# Mutations in an antibody Fv against a bacterial carrier domain-containing protein

## Starting design

The starting design is an antibody Fv that sits on a bacterial carrier domain-containing protein, mainly through its heavy-chain loops. All structures and binding effects described here are computer predictions, not measurements.

Target sequence: MTAPSADILRNDVDEIIRRIRPDFKGEIKDADRLREDIGLDSLHAMELLSAVTEKYELDVDIEEVQEVKTVGDVVNFLTTTMG

Starting Fv: VH: EVQLVQSGAEVKKPGASVKVSCKASGYSIAFYINYWVRQAPGQGLEWIGEIVKLFDIINFNEKFKSRATLTVDTSTSTAYLELSSLRSEDTAVYYCARGFPEVYWGQGTLVTVSS VL: DIQMTQSPSSLSASVGDRVTITCKASQNIDTRLAWFQQKPGKAPKGLIRSASTLLSGVPSRFSGSGSGTDFTLTISSLQPEDFATYYCQQIHGDTSTFGQGTKVEIK

Predicted structure:
């Protein structure tokens, strides 16, 4: 299995965020902070992590996840973890 | 097997503090939401707060915010609730729980506050 | 804070009856609602998450529905082991609240 492109990963992340926060309006941007800008609460954040790790069958380290703050960081994390 | 095992019953005097432990086995406590809930005798469930070590999130019911401390020790997979300045109305069974994706509850810890 | 009001506060029913318990939220909580069962002297047990998702190991006679402010837990055919108190919990935003509980007694 080859890793998806960053564009495909970004689309997947956007779809998951829209599913978790169907009431979120506007464009999702790389610089948007998951908590402060997208408005993910603790349960939303857990749902995002769960959906991403399940979709790509990932094992993750706490240190790597703790550095993820923005939408762009999620995609960078995925490309690094799967590359 | 996922399991949450709490520390034993406590008897405290008004003004004291109590620290309840909740040891998780079968999963890494750092990757999940850990809730604390209490139930006074004959009463319903009251949410105290939550801690998610993975995201450095701690949220409290405002009622407890000034007196409650939530921590997680990742190396022992143990969550802690500390409640200070105890009053008789703090007498309750205190539960820890994990809520997502599956729900697990500890067995409860009776804390009795009496003169 | 978001207030959760359960109805009824108690009910009596026979084995095999369909039982319906409702929760009403003081504001829109989307589907951010869980249901729990608690028997005397025991810790609560999870039944439903996200308003309608049945948790692992929970009998299929339990179901949940609703979104926004009005939510329902249904037991399609009450069994003797379903004698318990049931709670809803909202988990919308940074804080959480429980309903006051509904005691289900078997006739």
């Amino acid at each position: 299995m080859t890793a998806p492109s960053a564009d495909i990963l970004r689309n997947d992340v956007d779809e998951i965020i829209r599913r978790i926060r169907p009431d979120f309006k506007g464009e999702i941007k790389d610089a948007d902070r998951l908590r402060e800008d997208i408005g993910l609460d603790s349960l939303h954040a857990m749902e995002l992590l769960s959906a991403v790790t399940e979709k790509y069958e990932l094992d993750v380290d706490i240190e790597e996840v703790q550095e993820v703050k923005t939408v762009g960081d999620v995609v960078n994390f995925l490309t690094t973890t799967m590359g | 097997e996922v399991q949450l095992v709490q520390s034993g019953a406590e008897v405290k005097k008004p003004g004291a503090s109590v620290k309840v432990s909740c040891k998780a086995s079968g999963y890494s406590i750092a990757f999940y939401i850990n809730y604390w809930v209490r139930q006074a005798p004959g009463q319903g469930l009251e949410w105290i707060g939550e801690i998610v070590k993975l995201f450095d999130i701690i949220n409290f019911n405002e009622k407890f915010k000034s007196r409650a401390t939530l921590t997680v020790d990742t190396s022992t997979s143990t969550a802690y609730l500390e409640l200070s300045s105890l009053r008789s109305e703090d007498t309750a069974v205190y539960y820890c729980a994990r809520g997502f994706p599956e729900v697990y509850w500890g067995q409860g810890t009776l804390v009795t506050v009496s003169s | 804070d978001i207030q959760m009001t359960q109805s009824p506060s108690s009910l009596s029913a026979s084995v095999g009856d369909r039982v319906t318990i409702t929760c009403k939220a003081s504001q829109n909580i989307d589907t951010r609602l869980a249901w729990f069962q608690q028997k005397p002297g025991k810790a609560p047990k999870g039944l439903i998450r996200s308003a309608s998702t049945l948790l692992s190991g929970v009998p299929s006679r339990f179901s949940g529905s609703g979104s926004g402010t009005d939510f329902t837990l249904t037991i399609s055919s009450l069994q003797p082991e379903d004698f318990a108190t049931y709670y809803c919990q909202q988990i919308h935003g940074d804080t959480s609240t429980f309903g006051q509980g509904t005691k289900v007694e078997i006739k």

Numbering is sequential along each chain rather than by an antibody scheme. Binder residues carry the prefix H: (heavy) or L: (light), and unprefixed residues belong to the target.

H:I33 and H:F100 cover the helical residues L43 and M46, and H:E50 hydrogen-bonds to S42. In CDR-H2, H:F55 rests on A45 and M46, H:L54 meets the loop residues I62 and V65, and H:K53 makes a backbone hydrogen bond to Q66. H:F31 lies along V60 to I62. From the light chain, L:R32 hydrogen-bonds to H44 and pairs with E47, while the L:G93 backbone bonds to D41.

Each mutant is built on and compared with the reference, the best design up to that point.

## H:L54->F and H:G99->Q

The mutant carrying H:L54->F in CDR-H2 and H:G99->Q in CDR-H3 outperforms the starting design in silico by a wide margin. Where leucine touches I62 and V65, phenylalanine reaches the hydrophobic group of L49, V68 and F77, and its backbone hydrogen-bonds to that of V68. Nearby, H:K53 trades its Q66 bond for a salt bridge with E67, and H:F55 moves from M46 to L34. Since position 99 has no steady target contact before or after, the ring is the likelier cause, though it is not isolated. Both mutations enter the reference.

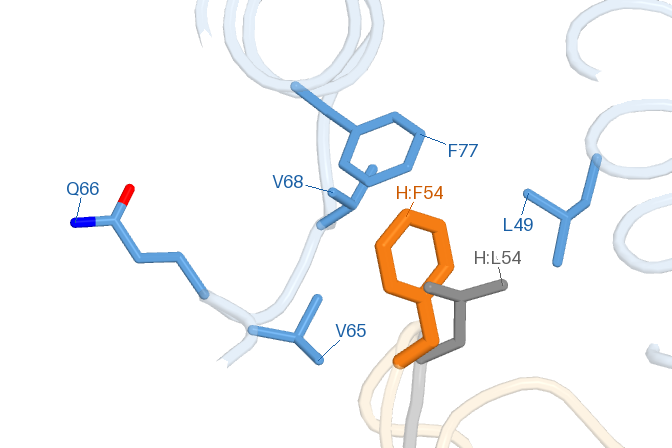
H:L54->F near L49, V68 and F77, with the old binder overlaid on the new pose (old side chain gray, new orange, target residues blue). In every panel, a dashed line is a polar contact in that particular model; some don't hold up in repeat predictions, and the text doesn't count them.

## H:F55->Y and H:D56->V

With H:F55->Y and H:D56->V in CDR-H2, predicted binding is about unchanged. Tyrosine keeps the contacts with L34, A45, L49 and V68 and adds hydrogen bonding to the backbone of A45 and L49. Valine still lies against E67 and K69, but removes both the aspartate's repulsion with the former and its salt bridge with the latter. Gains and losses may cancel, and the reference stands.

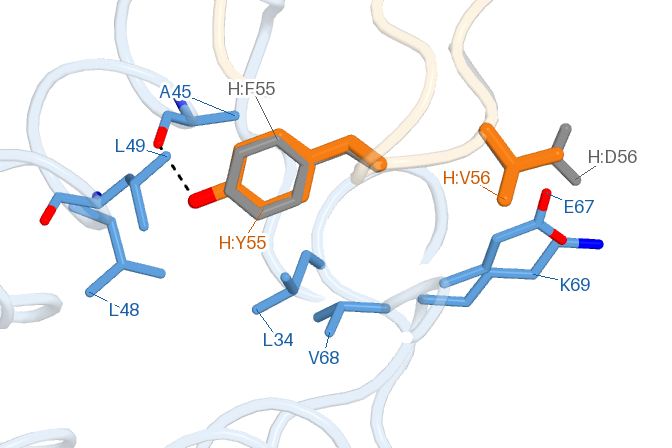
H:F55->Y and H:D56->V among L34, A45, L49, E67 and K69.

## H:F31->L and H:F54->L

Combining H:F31->L in CDR-H1 with H:F54->L gives a mutant that underperforms in silico. H:F31 spans L49, V60, I62, V65 and F77, whereas leucine here retains only I62. H:L54 gives up V68, F77 and the backbone bond, and H:K53 returns to Q66. Shrinking both rings probably leaves this hydrophobic surface poorly filled. Neither mutation is kept.

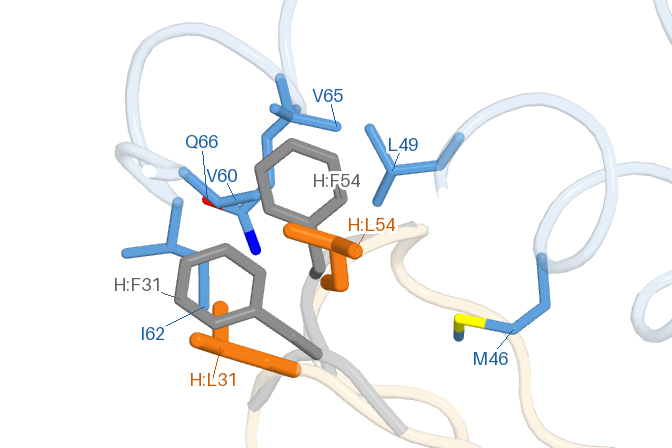
H:F31->L and H:F54->L near L49, I62 and V65, with the old binder overlaid on the new pose.

## H:F31->Y and L:D94->E

The pair H:F31->Y and L:D94->E performs on a par with the reference in silico and is not adopted. Tyrosine holds L49, V60 and V65 but loses I62 and F77. In CDR-L3, glutamate preserves the aspartate's salt bridge with R35, suggesting that either acid can serve there.

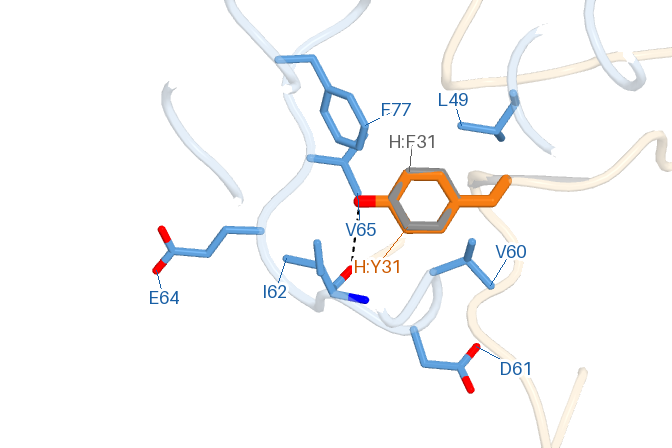
H:F31->Y beside L49, V60, I62, V65 and F77.

## H:F54->W and H:F55->G

A mutant with H:F54->W and H:F55->G is expected to be a much weaker binder. No reliable pose emerges, so its contacts cannot be read. Glycine removes the ring that covers L34, A45, L49 and V68, while tryptophan demands more room next door. Either could disrupt the fit, and both are dropped.

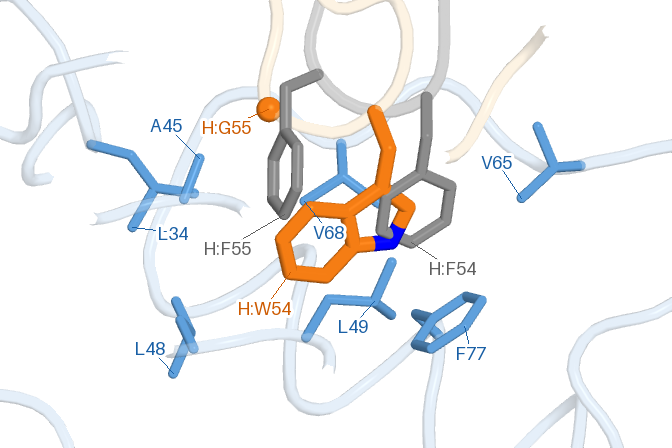
H:F54->W and H:F55->G with L34, A45, L49, V68 and F77.

## H:F31->L and H:I58->T

H:F31->L together with H:I58->T in CDR-H2 leaves the predicted binding much as it is. Leucine loses V65 and F77 but keeps L49, V60 and I62, and H:F54 picks up I62. Position 58 only grazes R35 with either side chain. Leucine at 31 thus appears tolerable, which points to H:F54->L as the costly part of the earlier double-leucine mutant. The reference is retained.

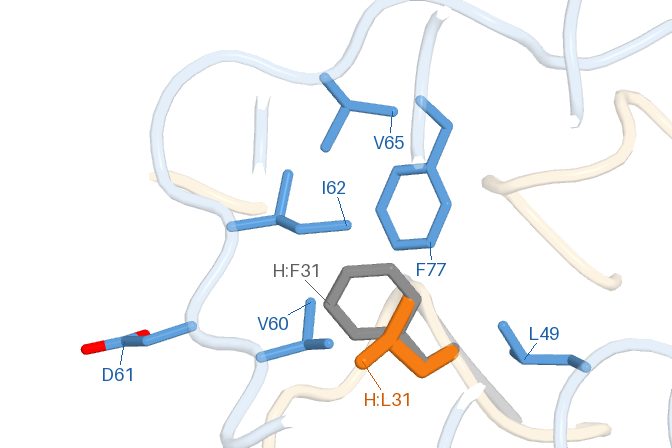
H:F31->L beside L49, V60, I62, V65 and F77.

## H:F54->V and L:I91->M

The mutant bearing H:F54->V and, in CDR-L3, L:I91->M roughly matches the reference in silico. Valine contacts L49, I62 and V65, losing F77 and V68 along with the backbone bond. Methionine turns a marginal contact with L43 into a firm one. That may offset the missing ring, although the contacts alone do not establish it. Neither is carried forward.

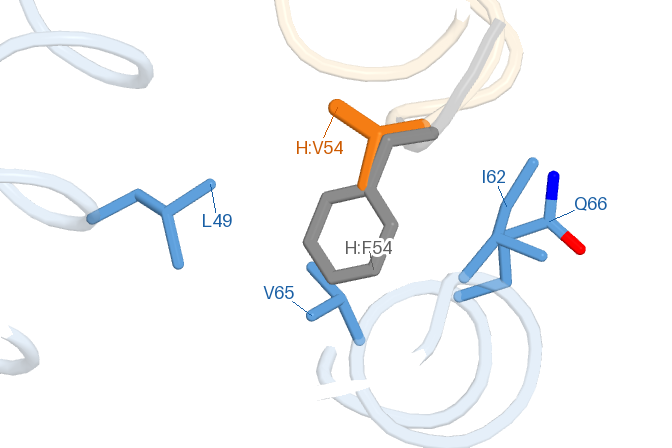
H:F54->V near L49, I62 and V65, with the old binder overlaid on the new pose.

## H:D56->G and L:I91->S

Introducing H:D56->G and L:I91->S yields what is expected to be a stronger binder. Glycine only brushes E67 and K69, shedding both the charge repulsion and the salt bridge. Serine lightly touches D41 and L43, and the H:K53 salt bridge with E67 disappears. The contacts do not readily explain a gain, but glycine may let CDR-H2 settle against the target loop with less strain. This mutant becomes the reference.

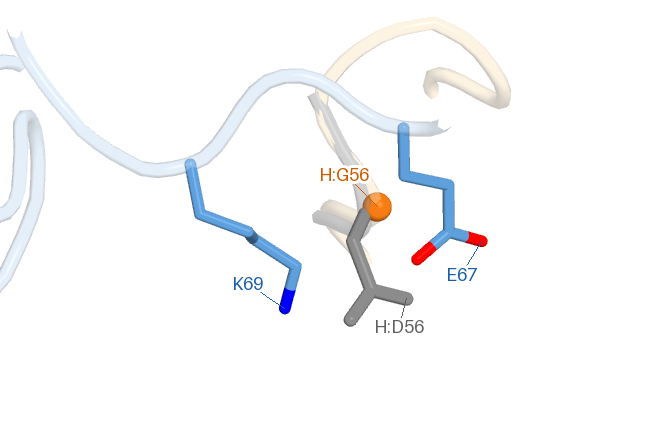
H:D56->G next to E67 and K69.

## H:E50->R and H:F54->Y

In silico, the CDR-H2 mutant with H:E50->R and H:F54->Y underperforms severely. It cannot be placed on the target with confidence. Arginine replaces the glutamate that hydrogen-bonds to S42 with a longer, oppositely charged side chain, and tyrosine adds a hydroxyl to a ring in nonpolar surroundings. Both are plausible liabilities, and both are discarded.

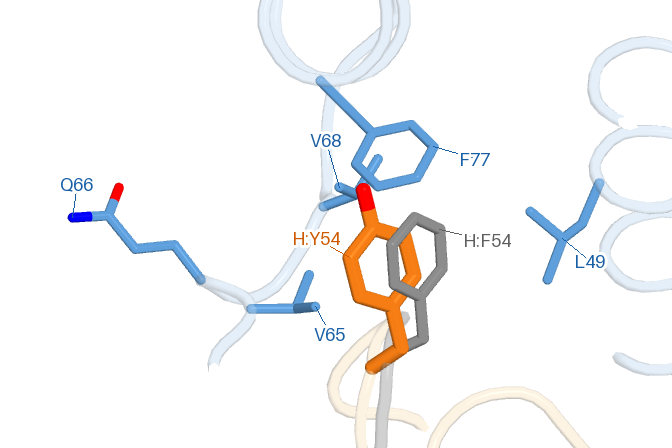
H:F54->Y near L49, V68 and F77, with the mutant overlaid on the reference's pose.

## H:F31->L and H:I58->L

Paired with H:I58->L, H:F31->L outperforms the reference in silico. H:L31 keeps L49 and V60 while releasing I62 and V65, and position 58 has no steady target contact in either form. The gains lie elsewhere: H:Y32 meets M46, L:S91 settles on L43, and the H:G56 backbone hydrogen-bonds to K69. This suggests a subtle reseating of the loops. Because H:F31->L brings no gain in its earlier pairings, any benefit may depend on its partner or on the changed background. Both mutations join the reference.

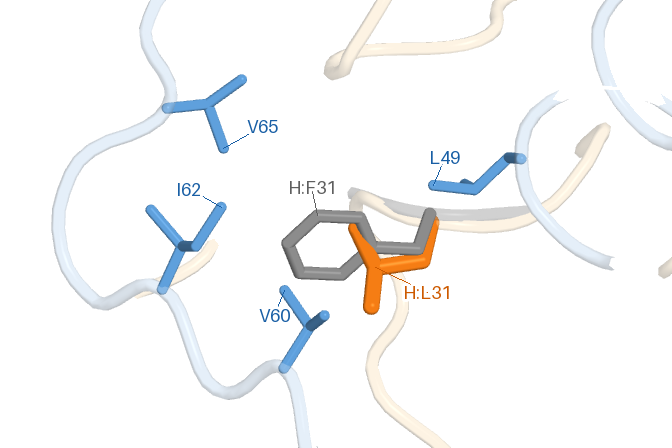
H:F31->L beside L49, V60, I62 and V65.

## H:F55->Y and H:G56->A

H:F55->Y with H:G56->A is expected to make a weaker binder. Tyrosine again keeps the ring contacts and bonds to the backbone of A45 and L49. Alanine touches E67, but the backbone bond to K69 is gone. As tyrosine appears earlier in a neutral mutant, the added methyl group is the likelier problem. The reference stays.

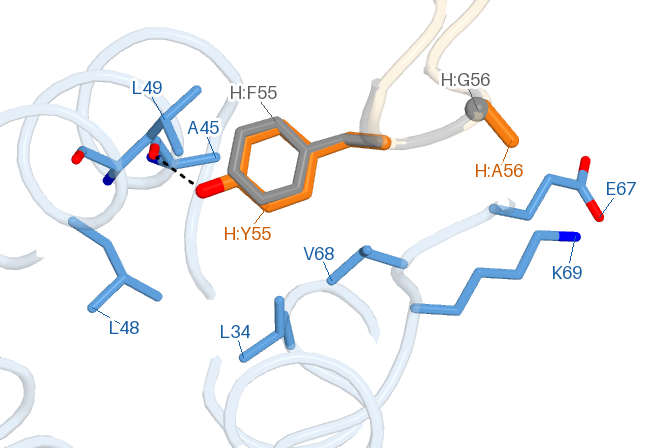
H:F55->Y and H:G56->A among A45, L49, E67 and K69.

## H:F54->L and H:G56->D

Restoring two starting residues through H:F54->L and H:G56->D makes the mutant underperform heavily in silico. The pose shifts, leucine loses V68 and F77, and aspartate merely skims Q66. The backbone bonds to V68 and K69 vanish, and H:L31 and H:Y32 lose their hold on L49, V60 and M46. CDR-H2 therefore seems to help position CDR-H1 too. The reversions are not kept.

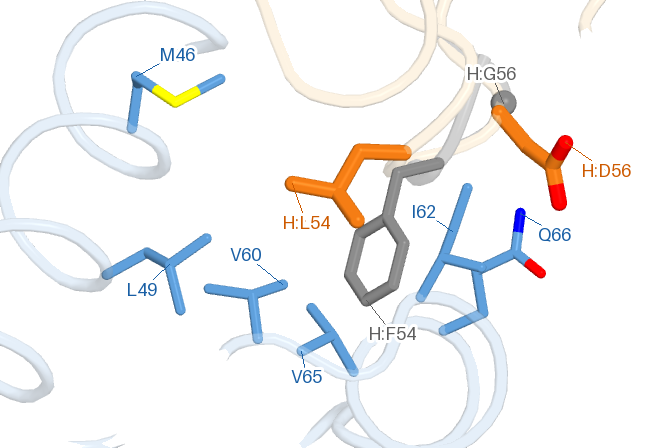
H:F54->L and H:G56->D near L49, I62, V65 and Q66, with the old binder overlaid on the new pose.

## H:F54->V and H:Q99->H

Much weaker binding is expected from H:F54->V combined with H:Q99->H. Histidine preserves the L43 contact that H:Q99 makes in the current reference. Valine, however, reaches only I62 and V65 and lacks the V68 backbone bond, while H:L31 leaves L49 and H:F55 leaves L34 and V68. Unlike the earlier, neutral valine mutant, this one has neither H:F31 nor L:M91, which might have compensated. It is set aside.

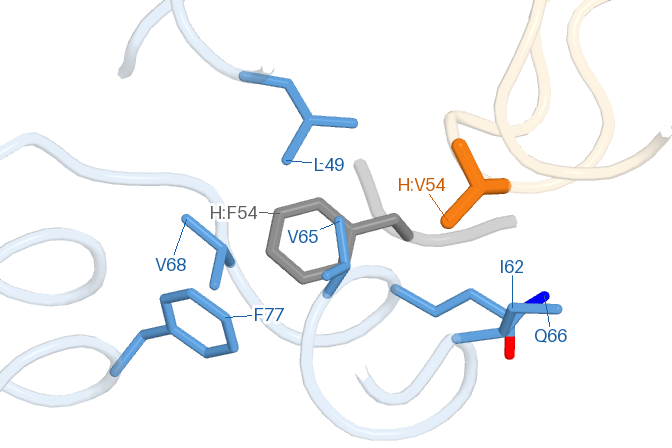
H:F54->V among L49, I62, V65, V68 and F77.

## H:F54->W and H:G56->Q

The H:F54->W, H:G56->Q mutant underperforms the reference greatly in silico and is not adopted. Tryptophan keeps L49, V68, F77 and the V68 backbone bond, and adds a hydrogen bond to the Q66 backbone. Glutamine lies against E67 in place of glycine's bond to K69, and H:F100 loses S50. These changes hardly account for so large a drop, though crowding by the larger side chains is possible.

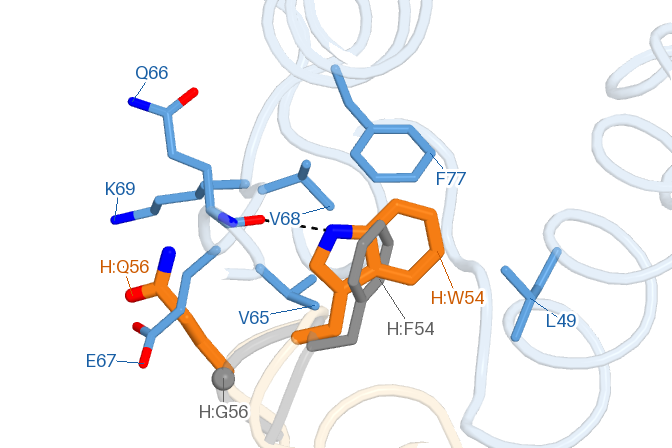
H:F54->W and H:G56->Q near L49, Q66, E67, V68, K69 and F77.

## H:F55->M and H:G56->L

With H:F55->M and H:G56->L, the Fv is expected to be a far weaker binder. Methionine retains only A45, giving up L34, L49 and V68. Leucine touches E67 and K69 without the backbone bond, and H:L31, H:Y32 and H:Q99 lose L49, M46 and L43, respectively. A flexible chain seems a poor substitute for the broad ring at 55, though the bulk at 56 may share the blame. The reference is unchanged.

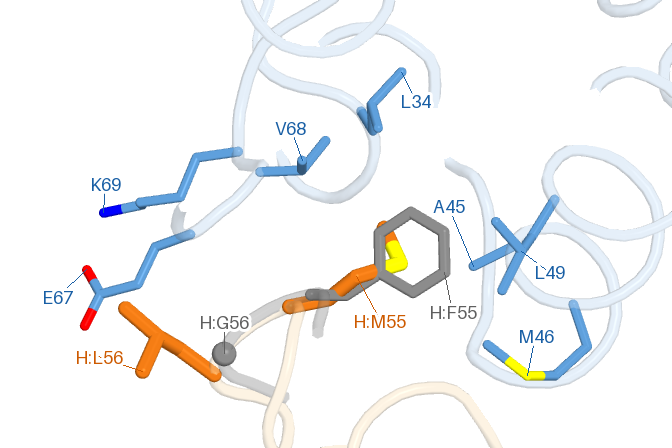
H:F55->M and H:G56->L among L34, A45, L49, E67 and K69.

## H:G56->D and H:I57->K

The neighbouring CDR-H2 mutations H:G56->D and H:I57->K together underperform in silico. Aspartate forms a salt bridge with K69, while lysine leaves S42 for the like-charged R35. The pose shifts, H:E50 loses its bond to S42, and H:F54 loses its contact and backbone bond with V68. The new salt bridge apparently cannot make up for this, and neither mutation is retained.

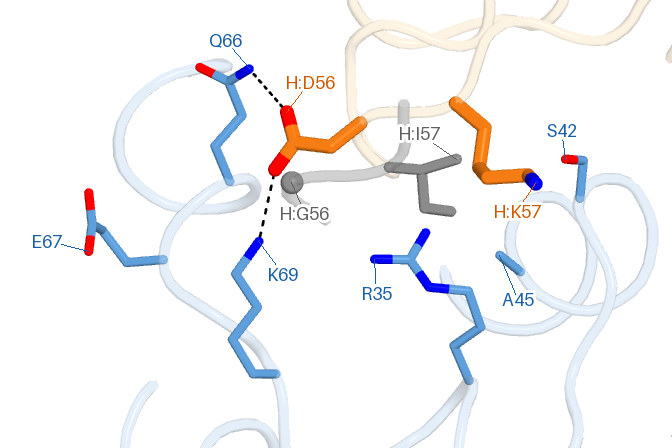
H:G56->D and H:I57->K near R35, S42, E67 and K69.

## H:K53->R and H:F54->Y

H:K53->R with H:F54->Y is expected to give a much weaker binder. Arginine forms a salt bridge with E67, which lysine only brushes. Tyrosine keeps V68, F77 and the backbone bond but loses L49 and gains V65 and Q66, while H:G56 loses its bond to K69. The hydroxyl may steer the ring away from its nonpolar seat, consistent with the other H:Y54 mutant. The reference stands.

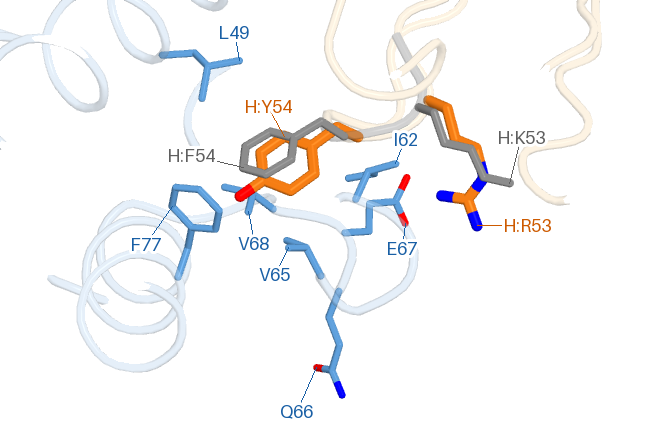
H:K53->R and H:F54->Y near L49, Q66, E67, V68 and F77.

## Final design

The best design carries H:F31->L, H:L54->F, H:D56->G, H:I58->L, H:G99->Q and L:I91->S. Its interface is modelled with confidence, and it is expected to be a much stronger binder than the starting Fv.

Final Fv: VH: EVQLVQSGAEVKKPGASVKVSCKASGYSIALYINYWVRQAPGQGLEWIGEIVKFFGILNFNEKFKSRATLTVDTSTSTAYLELSSLRSEDTAVYYCARQFPEVYWGQGTLVTVSS VL: DIQMTQSPSSLSASVGDRVTITCKASQNIDTRLAWFQQKPGKAPKGLIRSASTLLSGVPSRFSGSGSGTDFTLTISSLQPEDFATYYCQQSHGDTSTFGQGTKVEIK

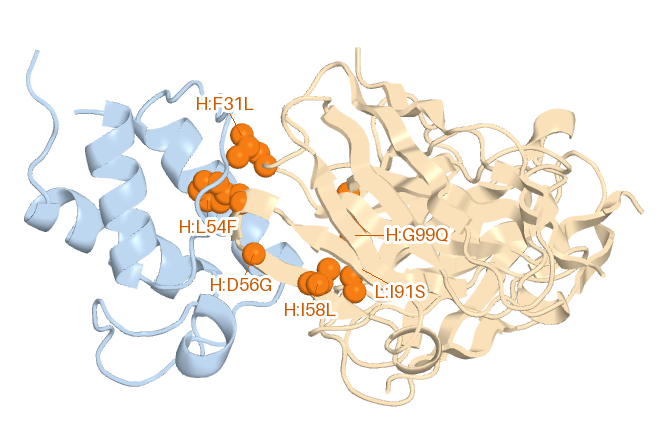
The final complex, with the target in pale blue, the binder in pale orange and side chains that differ from the start as orange spheres.

## What the predictions favor

The predictions favor a CDR-H2 with adjacent aromatic rings followed by glycine. Phenylalanine at H:54 fills the surface formed by L49, I62, V68 and F77 and bonds to the V68 backbone. Phenylalanine at H:55 covers L34, A45, L49 and V68, with tyrosine apparently tolerated. Glycine at H:56 accompanies a backbone bond to K69, and every mutant replacing it fares worse. Because mutations come in pairs, these individual roles remain inferences.

Around this core, H:31 accepts leucine or an aromatic residue against L49 and V60, while H:Y32, H:I33 and H:F100 cover M46. The polar rim is matched by H:E50 at S42, L:R32 at D41 and H44, and an acid at L:94 facing R35.

The predictions argue against shrinking or enlarging the ring at H:54, removing the ring at H:55 or adding a side chain at H:56, and, less certainly, against positive charge at H:50 or H:57. Extra salt bridges to E67 or K69 do not rescue mutants in which the hydrophobic fit and backbone bonds are disturbed.